# Mutating a minibinder against a DUF4279 domain-containing protein

We start with a minibinder of 67 residues that lays its first strand along a strand of its target, a DUF4279 domain-containing protein from Actinomycetes, and rests its first helix against the neighbouring loops. Every structure and outcome we discuss is computed by a structure prediction model, and none has been tested experimentally.

Target sequence: MRVRQYVYFALKSETMTAAEIATRIGLEPDETMVRGSRTAEPPRPVVHAWKVACHGPGMTLDEMIAHLVDRVEPFSEAIGRLARELDQGRGDDGSCAVLQVVRYLDDEDGEEEDLRPPHQGFEKIAGQHQLLGWHLDRRVLQFLVATRAELDVDEYG

Starting binder: GPRVYKYLSIIITVLPGDRLRLKVIADGEELFAVIPARRASEAIERIVYAAFTGKVDLPELVEELSQ

Predicted complex (target, then binder):
């Protein structure tokens, strides 16, 4: 199966620009969004965003996540403090910080992946393996806690 | 057979006590589970498998994961 995938870590805000976020946390973004910069009804995007990303090519999802965490993890304390500050001013239960995984399964523009059936429930069934072939380990979970980030996994079949 | 979905989002929030809250959004349907953190990779992969293959009922799976 051919898979197109990428990961990014982002901070989003209705009030703080990507440049201000970069200054506060000490890490320059790869990509940014400017609130209201697209002419649409209603105006889009709805937030500013500061993003660091890993697009591959030639990388597994585990490798992409590890590469991204390697870059961002040294700034986790600063990110966590800023995220707490930004979240305090909002009335919803989401986090402004997100580790985003995006995967397009069976995409002709993707790279060949040796995907297997799901792991835990199917390890008791001979010959079946994980369909996705990636792992969410303790390090990534600790990173999410430190940055106050949610993990958002978007899959398209 | 079980429903096949076109779009899936899994939002994972880390809870105290080595627990995760999963919010599963599949073609607009929202499902929730709380699982031990050690089961994260397994749970994500089972949810994706259920959603896109139609071989496992996704709402039933998500309910089972919280057990």
């Amino acid at each position: 199966m051919r898979v197109r995938q990428y990961v990014y870590f982002a901070l989003k805000s209705e009030t703080m620009t990507a440049a201000e976020i970069a200054t506060r946390i000490g890490l320059e973004p790869d990509e940014t969004m400017v609130r209201g910069s697209r002419t649409a009804e209603p105006p889009r995007p709805v937030v500013h965003a500061w993003k660091v990303a890993c697009h591959g090519p030639g990388m597994t999802l585990d490798e992409m996540i590890a590469h991204l965490v390697d870059r961002v993890e040294p700034f986790s304390e600063a990110i966590g403090r800023l995220a707490r500050e930004l979240d305090q001013g909002r009335g919803d239960d989401g986090s402004c910080a997100v580790l985003q995984v995006v995967r397009y399964l069976d995409d002709e523009d993707g790279e060949e992946e040796d995907l297997r059936p799901p792991h835990q429930g199917f390890e008791k069934i001979a010959g079946q393996h994980q369909l996705l072939g990636w792992h969410l380990d303790r390090r990534v979970l600790q990173f999410l806690v430190a940055t106050r980030a949610e993990l958002d996994v978007d899959e398209y079949g | 057979g079980p429903r096949v979905y076109k779009y899936l989002s899994i939002i994972i929030t880390v809870l105290p006590g080595d627990r995760l809250r999963l919010k599963v959004i599949a073609d607009g349907e929202e499902l929730f589970a709380v699982i031990p953190a050690r089961r994260a990779s397994e749970a994500i992969e089972r949810i994706v498998y259920a959603a896109f293959t139609g071989k496992v009922d996704l709402p039933e799976l998500v309910e089972e994961l919280s057990q």

The binder's Leu8, Ile10 and Ile12 make backbone hydrogen bonds with the target's Glu155, Val153 and Leu151. The binder's Ser9 and Thr13 hydrogen-bond to acidic residues along that strand, and its Val14 meets the target's Leu144 and Val145. The binder helix covers a largely hydrophobic surface that includes the target's Leu131, Leu132, Trp134 and Leu136.

Each trial mutates the best design so far, which we call the template, and is compared with it. Mutations are always in the binder.

## Y7F

Y7F ranks about level with the starting design, which remains the template. Tyr7, on the binder's first strand, lies against the target's Tyr156, and phenylalanine does the same. The binder's Glu45 and Val48 lose touch with the target's Leu132, at no evident cost. The hydroxyl appears dispensable here.

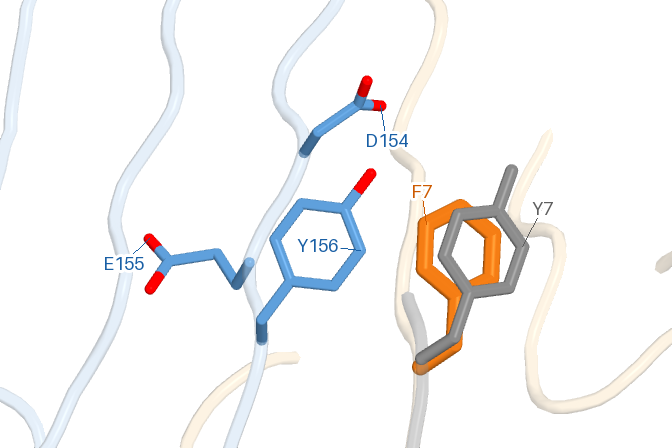
Y7F beside the target's Asp154, Glu155 and Tyr156, with the old side chain in gray, the new one in orange and target residues in blue. These views use one predicted model apiece and draw its polar contacts as dashes; the text follows the consensus of the predictions, so the two can differ.

## L8I/V14R

Together, L8I/V14R rank far lower, and we keep neither. In the template, the binder's Leu8 pairs its backbone with the target's Glu155, while Val14 nestles against the target's Leu144 and Val145. The variant cannot be placed reliably, so we have no new contacts to read. A long, charged arginine plausibly suits that hydrophobic patch poorly, but L8I may share the blame.

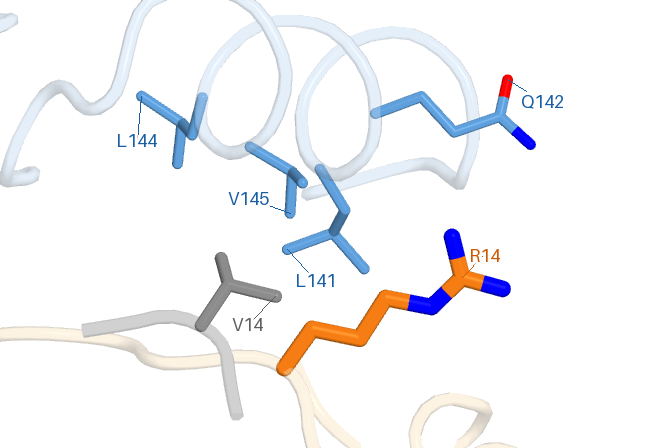
V14R with the target's Leu141, Gln142, Leu144 and Val145.

## Y7E

With Y7E, the ranking hardly moves, and the template stands. Glutamate still lies against the target's Tyr156, as tyrosine does. Other contacts rearrange, and the binder's Ser9 loses its hydrogen bond to the target's Asp152. Taking this with Y7F, we can infer that position 7 does not require an aromatic ring.

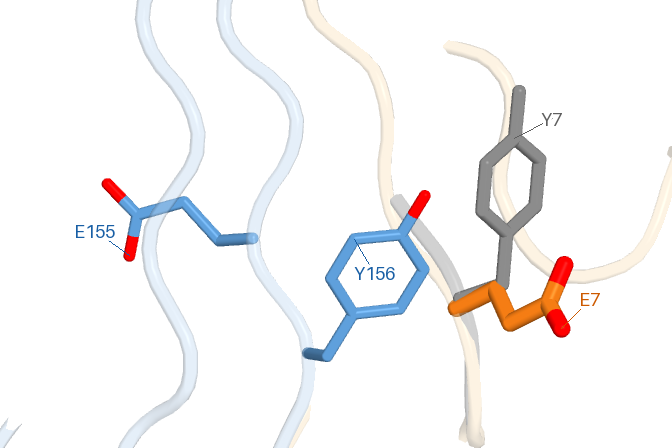
Y7E next to the target's Glu155 and Tyr156.

## Y49F

Y49F comes out about even in the prediction and is not carried forward. On the binder helix, Tyr49 contacts the target's Phe122 and Leu131, whereas phenylalanine settles against the target's Gln128. A ring seems able to find a resting place on these loops with or without its hydroxyl.

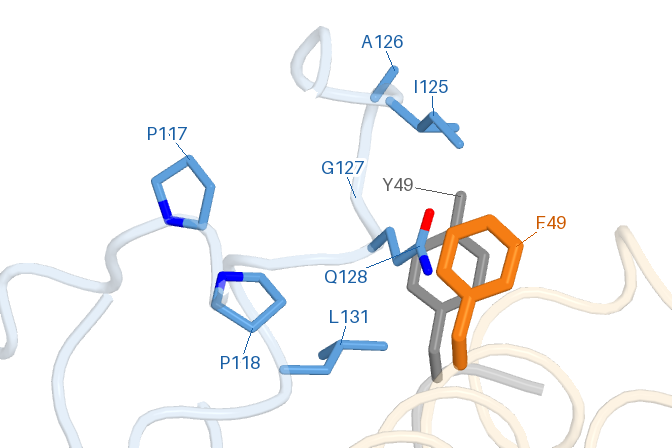
Y49F among target residues including Pro118, Gln128 and Leu131.

## E45M

E45M is predicted to leave binding much as it is, so the template stays. The binder's Glu45 leans on the target's Pro118 and Leu132, while methionine only grazes the target's Pro118 and Trp134. We might expect a nonpolar side chain to suit these neighbours, but this one makes little contact, which may be why it gains nothing.

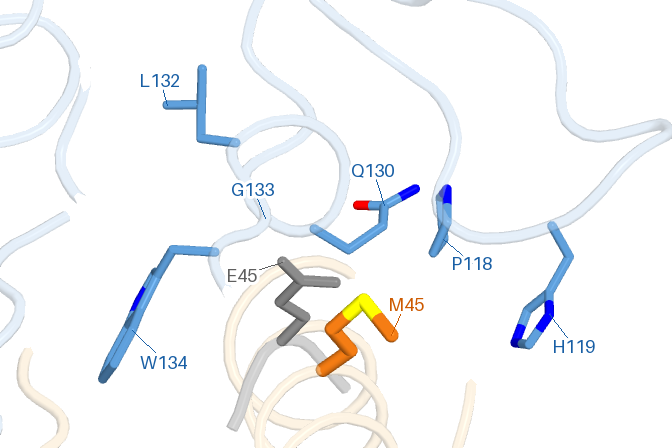
E45M near target residues including Pro118, Leu132 and Trp134.

## L8I/F52D

The pair L8I/F52D comes out behind in the prediction and is dropped. The template's Leu8 belongs to the strand pairing, and its Phe52 covers the target's Glu155 and Gly157. The variant's placement is too uncertain to interpret. Aspartate would remove a broad ring and bring negative charge near the target's Glu155, a plausible penalty, though we cannot separate it from that of L8I.

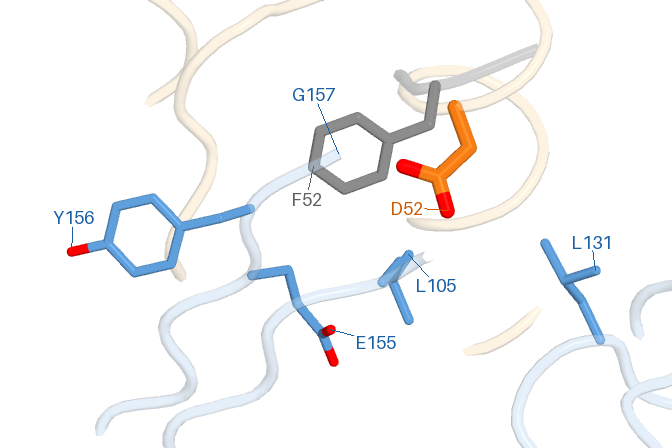
F52D, laid onto the earlier design's pose, with target residues including Leu105, Glu155 and Gly157.

## A40G

A40G ranks higher and becomes the template. Ala40, on the binder helix, sets its methyl group against the target's Leu136, which glycine only brushes. The binder's Leu20 also eases away from the target's Leu141. These reduced contacts do not explain the gain. Perhaps removing the methyl lets the helix settle more comfortably, but that is conjecture.

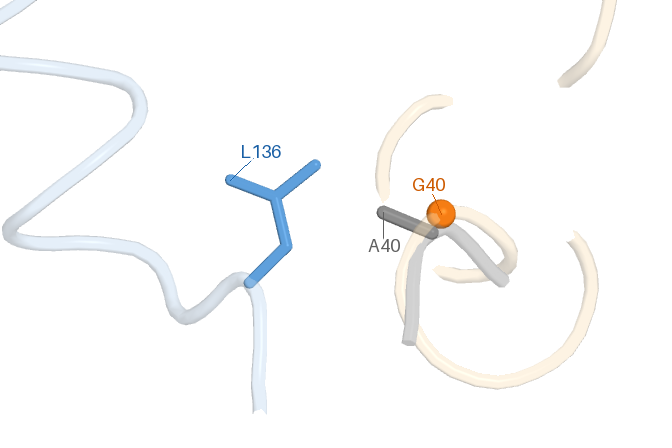
A40G opposite the target's Leu136.

## L20E

L20E is predicted to weaken binding greatly, and we keep leucine. Leu20, on the binder's second strand, now makes only glancing contact with the target's Leu136 and Leu141, and glutamate just reaches Leu141. Contacts appear elsewhere, including a salt bridge from the binder's Arg21 to the target's Asp93, without rescuing the design. The likely cost is a charge in hydrophobic surroundings, which could also disturb the binder's own core.

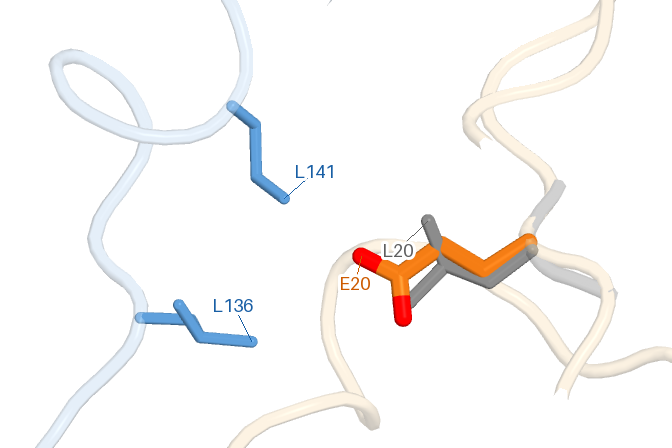
L20E with the target's Leu136 and Leu141.

## F52W

F52W ranks lower, leaving the template unchanged. In this template, the binder's Phe52 fits against the target's Leu105, Glu155, Tyr156 and Gly157. Tryptophan adds a hydrogen bond to Glu155 but gives up the contact with Tyr156. The larger ring probably fits this site less well, and the added bond does not appear to compensate.

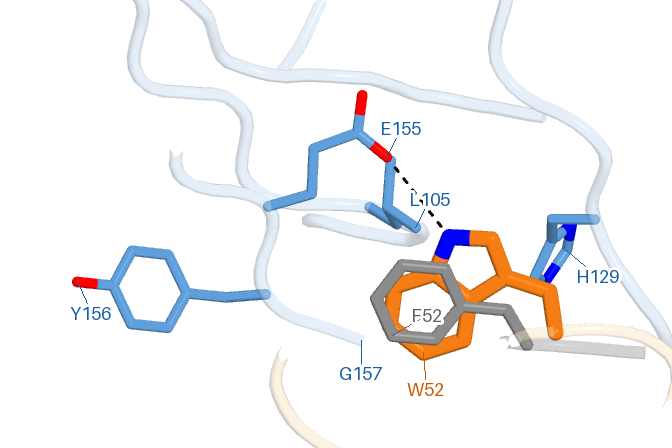
F52W among the target's Leu105, His129, Glu155, Tyr156 and Gly157.

## K6Y/S41V

K6Y/S41V falls far behind in the prediction, and both mutations are discarded. Binder position 6 keeps its backbone hydrogen bond with the target's Gly157. On the helix, Ser41 hydrogen-bonds to the backbone of the target's Leu136; valine touches the target's His135 and Leu136 but has no hydroxyl to make that bond. The binder's Ile44 also loses contact with Leu136. Losing a polar anchor is a reasonable explanation, although this trial does not isolate it.

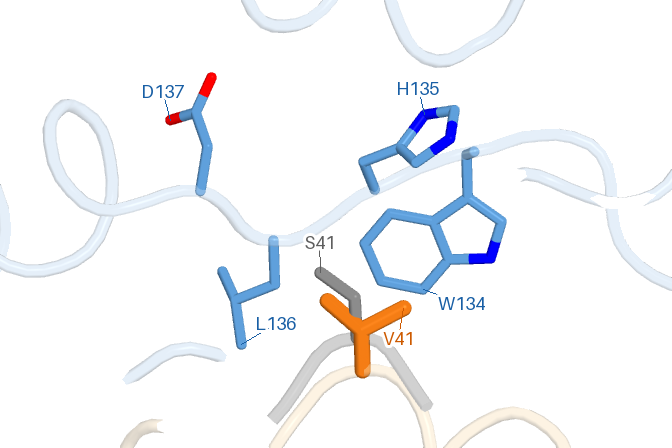
S41V beside the target's Trp134, His135, Leu136 and Asp137.

## L20M/I44T

With L20M/I44T, the design ranks far lower, so we return to the template. Methionine at binder position 20 skims the target's Leu136 and Leu141 much as leucine does. The binder's Ile44 presses against the target's Trp134 and Leu136, whereas the smaller, polar threonine scarcely reaches Trp134, and the binder shifts on the target. This suggests lost hydrophobic support under the helix, though either mutation could contribute.

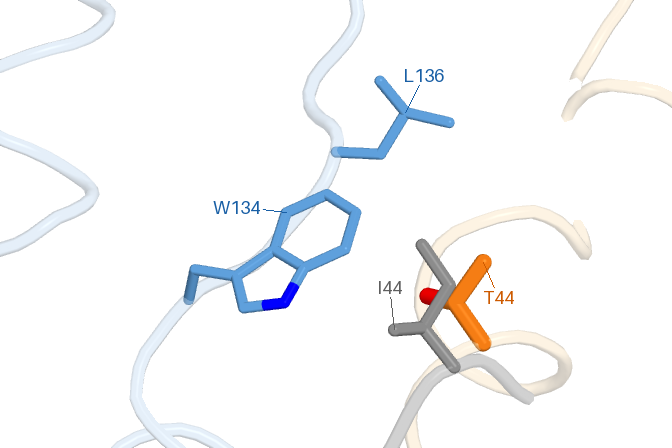
I44T facing the target's Trp134 and Leu136.

## A37Q

A37Q makes no real difference to the ranking and is not kept. Ala37, on the binder helix, is only just within reach of the target's Leu141, and the longer glutamine makes fuller contact with it. So an added contact need not improve a design.

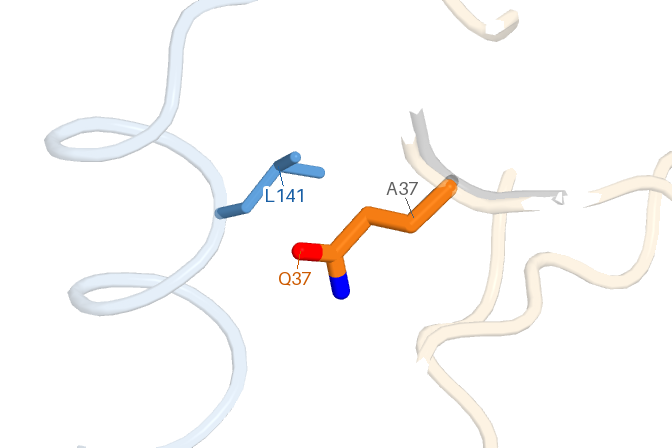
A37Q next to the target's Leu141.

## Y7H/E45R

Y7H/E45R comes out far ahead in the prediction, and both mutations join A40G in the template. Like the tyrosine it replaces in this template, the binder's His7 hydrogen-bonds to the target's Asp154 and lies against its Tyr156. At binder position 45, glutamate's contact with the target's Pro118 gives way to light contact between arginine and the target's Trp134 and His135.

These modest changes do not account for so large a gain. Replacing a negative charge with a positive one may suit a site rich in acidic residues, but neither mutation is tested alone, so the credit belongs to the pair.

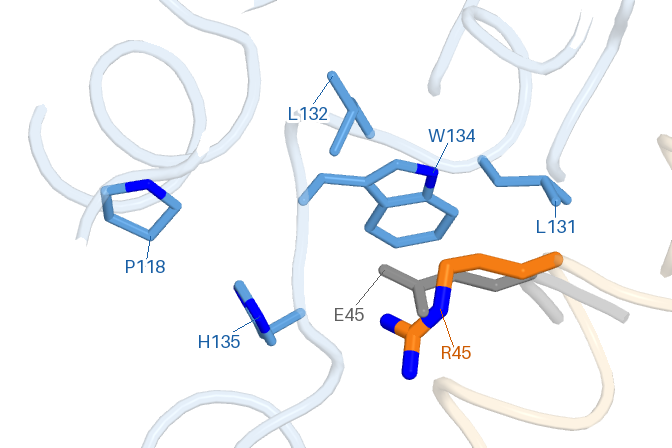
E45R with the target's Pro118, Leu131, Leu132, Trp134 and His135.

## Y49E

Y49E is predicted to weaken binding sharply, and tyrosine stays. The binder's Tyr49 rests on the target's Gln128 in the current template, while glutamate finds no lasting partner. Recall that phenylalanine is tolerated here in the starting design. Together, these trials suggest that the ring's broad surface matters more than its hydroxyl.

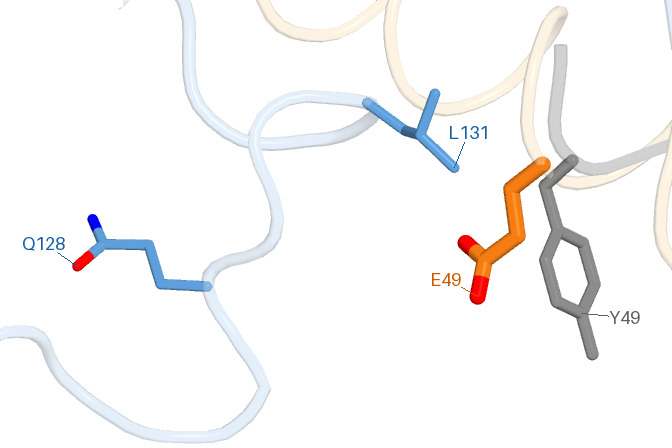
Y49E near the target's Gln128 and Leu131.

## R21E

R21E ranks lower than the template and is set aside. Arg21, on the binder's second strand, forms a salt bridge with the target's Asp93 in this template. Glutamate makes no stable contact with the target, and the binder's Thr13 loses its hydrogen bond to the target's Glu150. Reversing the charge probably turns an attraction into a repulsion.

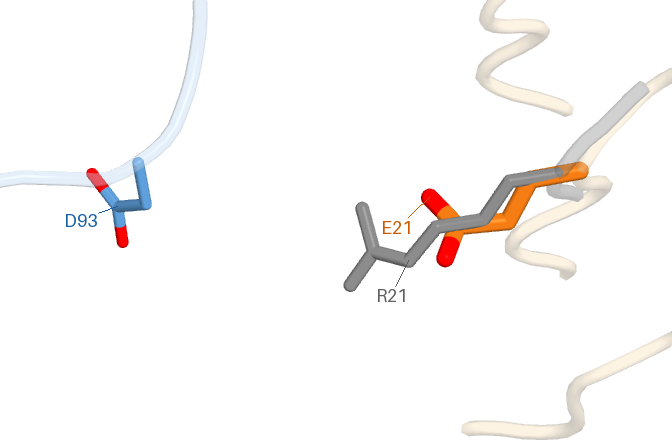
R21E and the target's Asp93.

## T53I

The prediction puts T53I far behind, so we keep threonine. The binder's Thr53 has no consistent contact with the target, whereas isoleucine reaches the target's Leu131. That hydrophobic contact looks favorable and leaves the result unexplained. Threonine may be serving the binder's own structure.

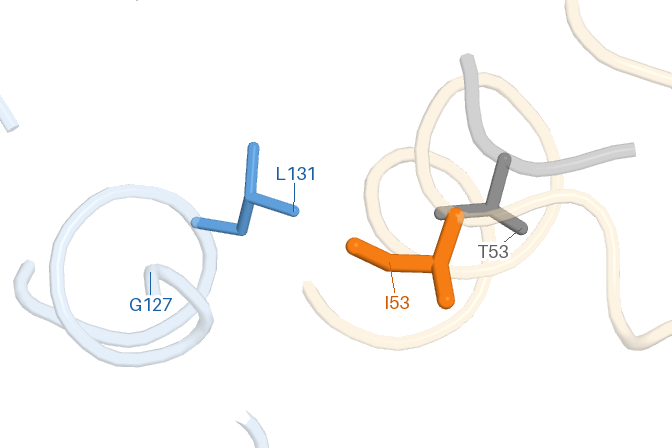
T53I beside the target's Gly127 and Leu131.

## I10T

I10T is predicted to strengthen binding, and it enters the template. Both isoleucine and threonine at binder position 10 pair through the backbone with the target's Val153, and the binder's His7 now gains a hydrogen bond to the target's Tyr156. Threonine retains the beta-branched shape that strands favor while being smaller and more polar. It may allow a subtle adjustment of the paired strands.

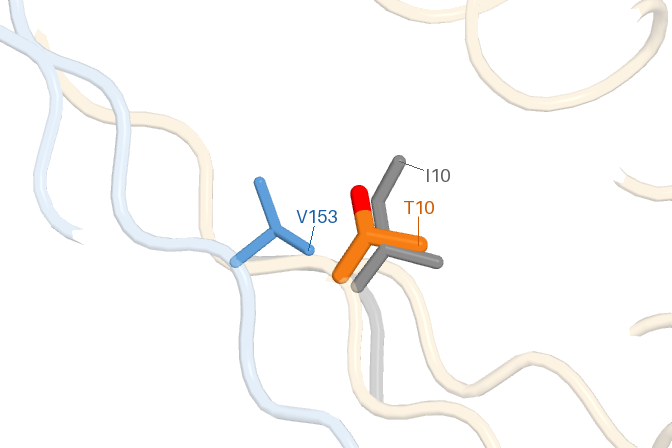
I10T opposite the target's Val153.

## F52Y

F52Y comes out behind in the prediction and is not adopted. The binder's Phe52 contacts the target's Leu105, Glu155, Tyr156 and Gly157. Tyrosine keeps Leu105 but trades the others for the target's Met1. The binder also loses His7's hydrogen bond to the target's Tyr156 and Tyr49's contact with the target's Leu131. Apparently even an added hydroxyl can move the ring out of place.

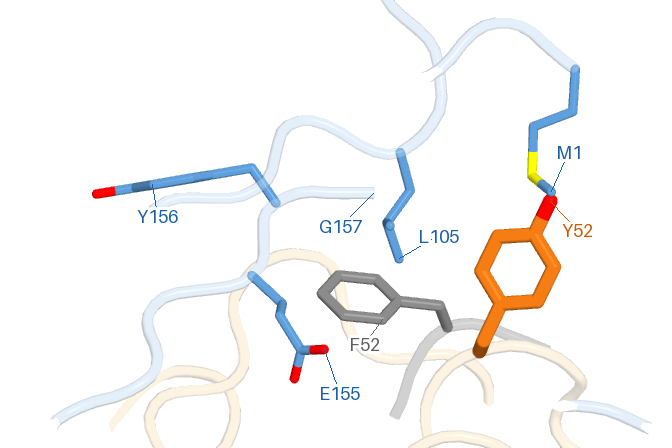
F52Y among the target's Met1, Leu105, Glu155, Tyr156 and Gly157.

## F52V

F52V ranks far lower, and the template keeps phenylalanine. Valine makes only faint contact with the target's Met1 and Leu105 and no longer covers its Glu155, Tyr156 and Gly157. The binder's His7 and Tyr49 suffer the same losses as with F52Y. Valine is probably too short to span the site, and since larger rings also fare worse, the preference seems to be for phenylalanine's particular size and shape.

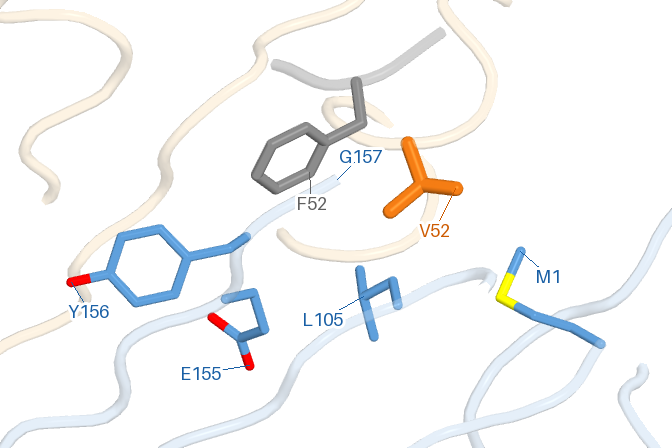
F52V with the target's Met1, Leu105, Glu155, Tyr156 and Gly157.

## The resulting design: Y7H/I10T/A40G/E45R

The best design overall carries Y7H/I10T/A40G/E45R. It ranks far higher than the starting design, and its interface is predicted with confidence.

Final binder: GPRVYKHLSTIITVLPGDRLRLKVIADGEELFAVIPARRGSEAIRRIVYAAFTGKVDLPELVEELSQ

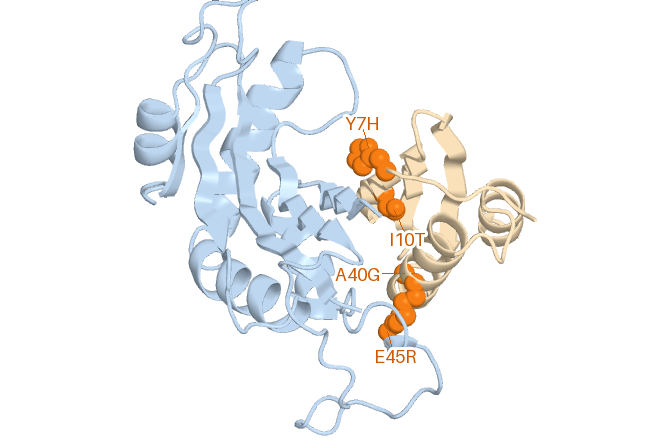
The whole final complex, with the target in pale blue, the binder in pale orange and the side chains that differ from the start as orange spheres.

So what does this target want from a binder? The predictions favor a strand whose backbone, at binder positions 6, 8, 10 and 12, pairs with the target's Gly157, Glu155, Val153 and Leu151. Along it, the binder's Ser9 and Thr13 offer hydroxyls to acidic target residues, and its Val14 meets a hydrophobic patch. Threonine is preferred to isoleucine at position 10, while position 7 accepts varied side chains.

On the binder helix, the predictions favor glycine over alanine at 40, an aromatic ring at 49 and phenylalanine at 52. Arginine at 45 is favored together with histidine at 7. Paired mutations also suggest, less firmly, keeping serine at 41 to bond with the target's backbone and a substantial hydrophobic side chain at 44 to cover the target's Trp134 and Leu136.

The predictions argue against glutamate at binder positions 20, 21 and 49, isoleucine at 53, and tryptophan, tyrosine or valine at 52. Arginine at 14 and aspartate at 52 look unfavorable too, though we see each only alongside L8I.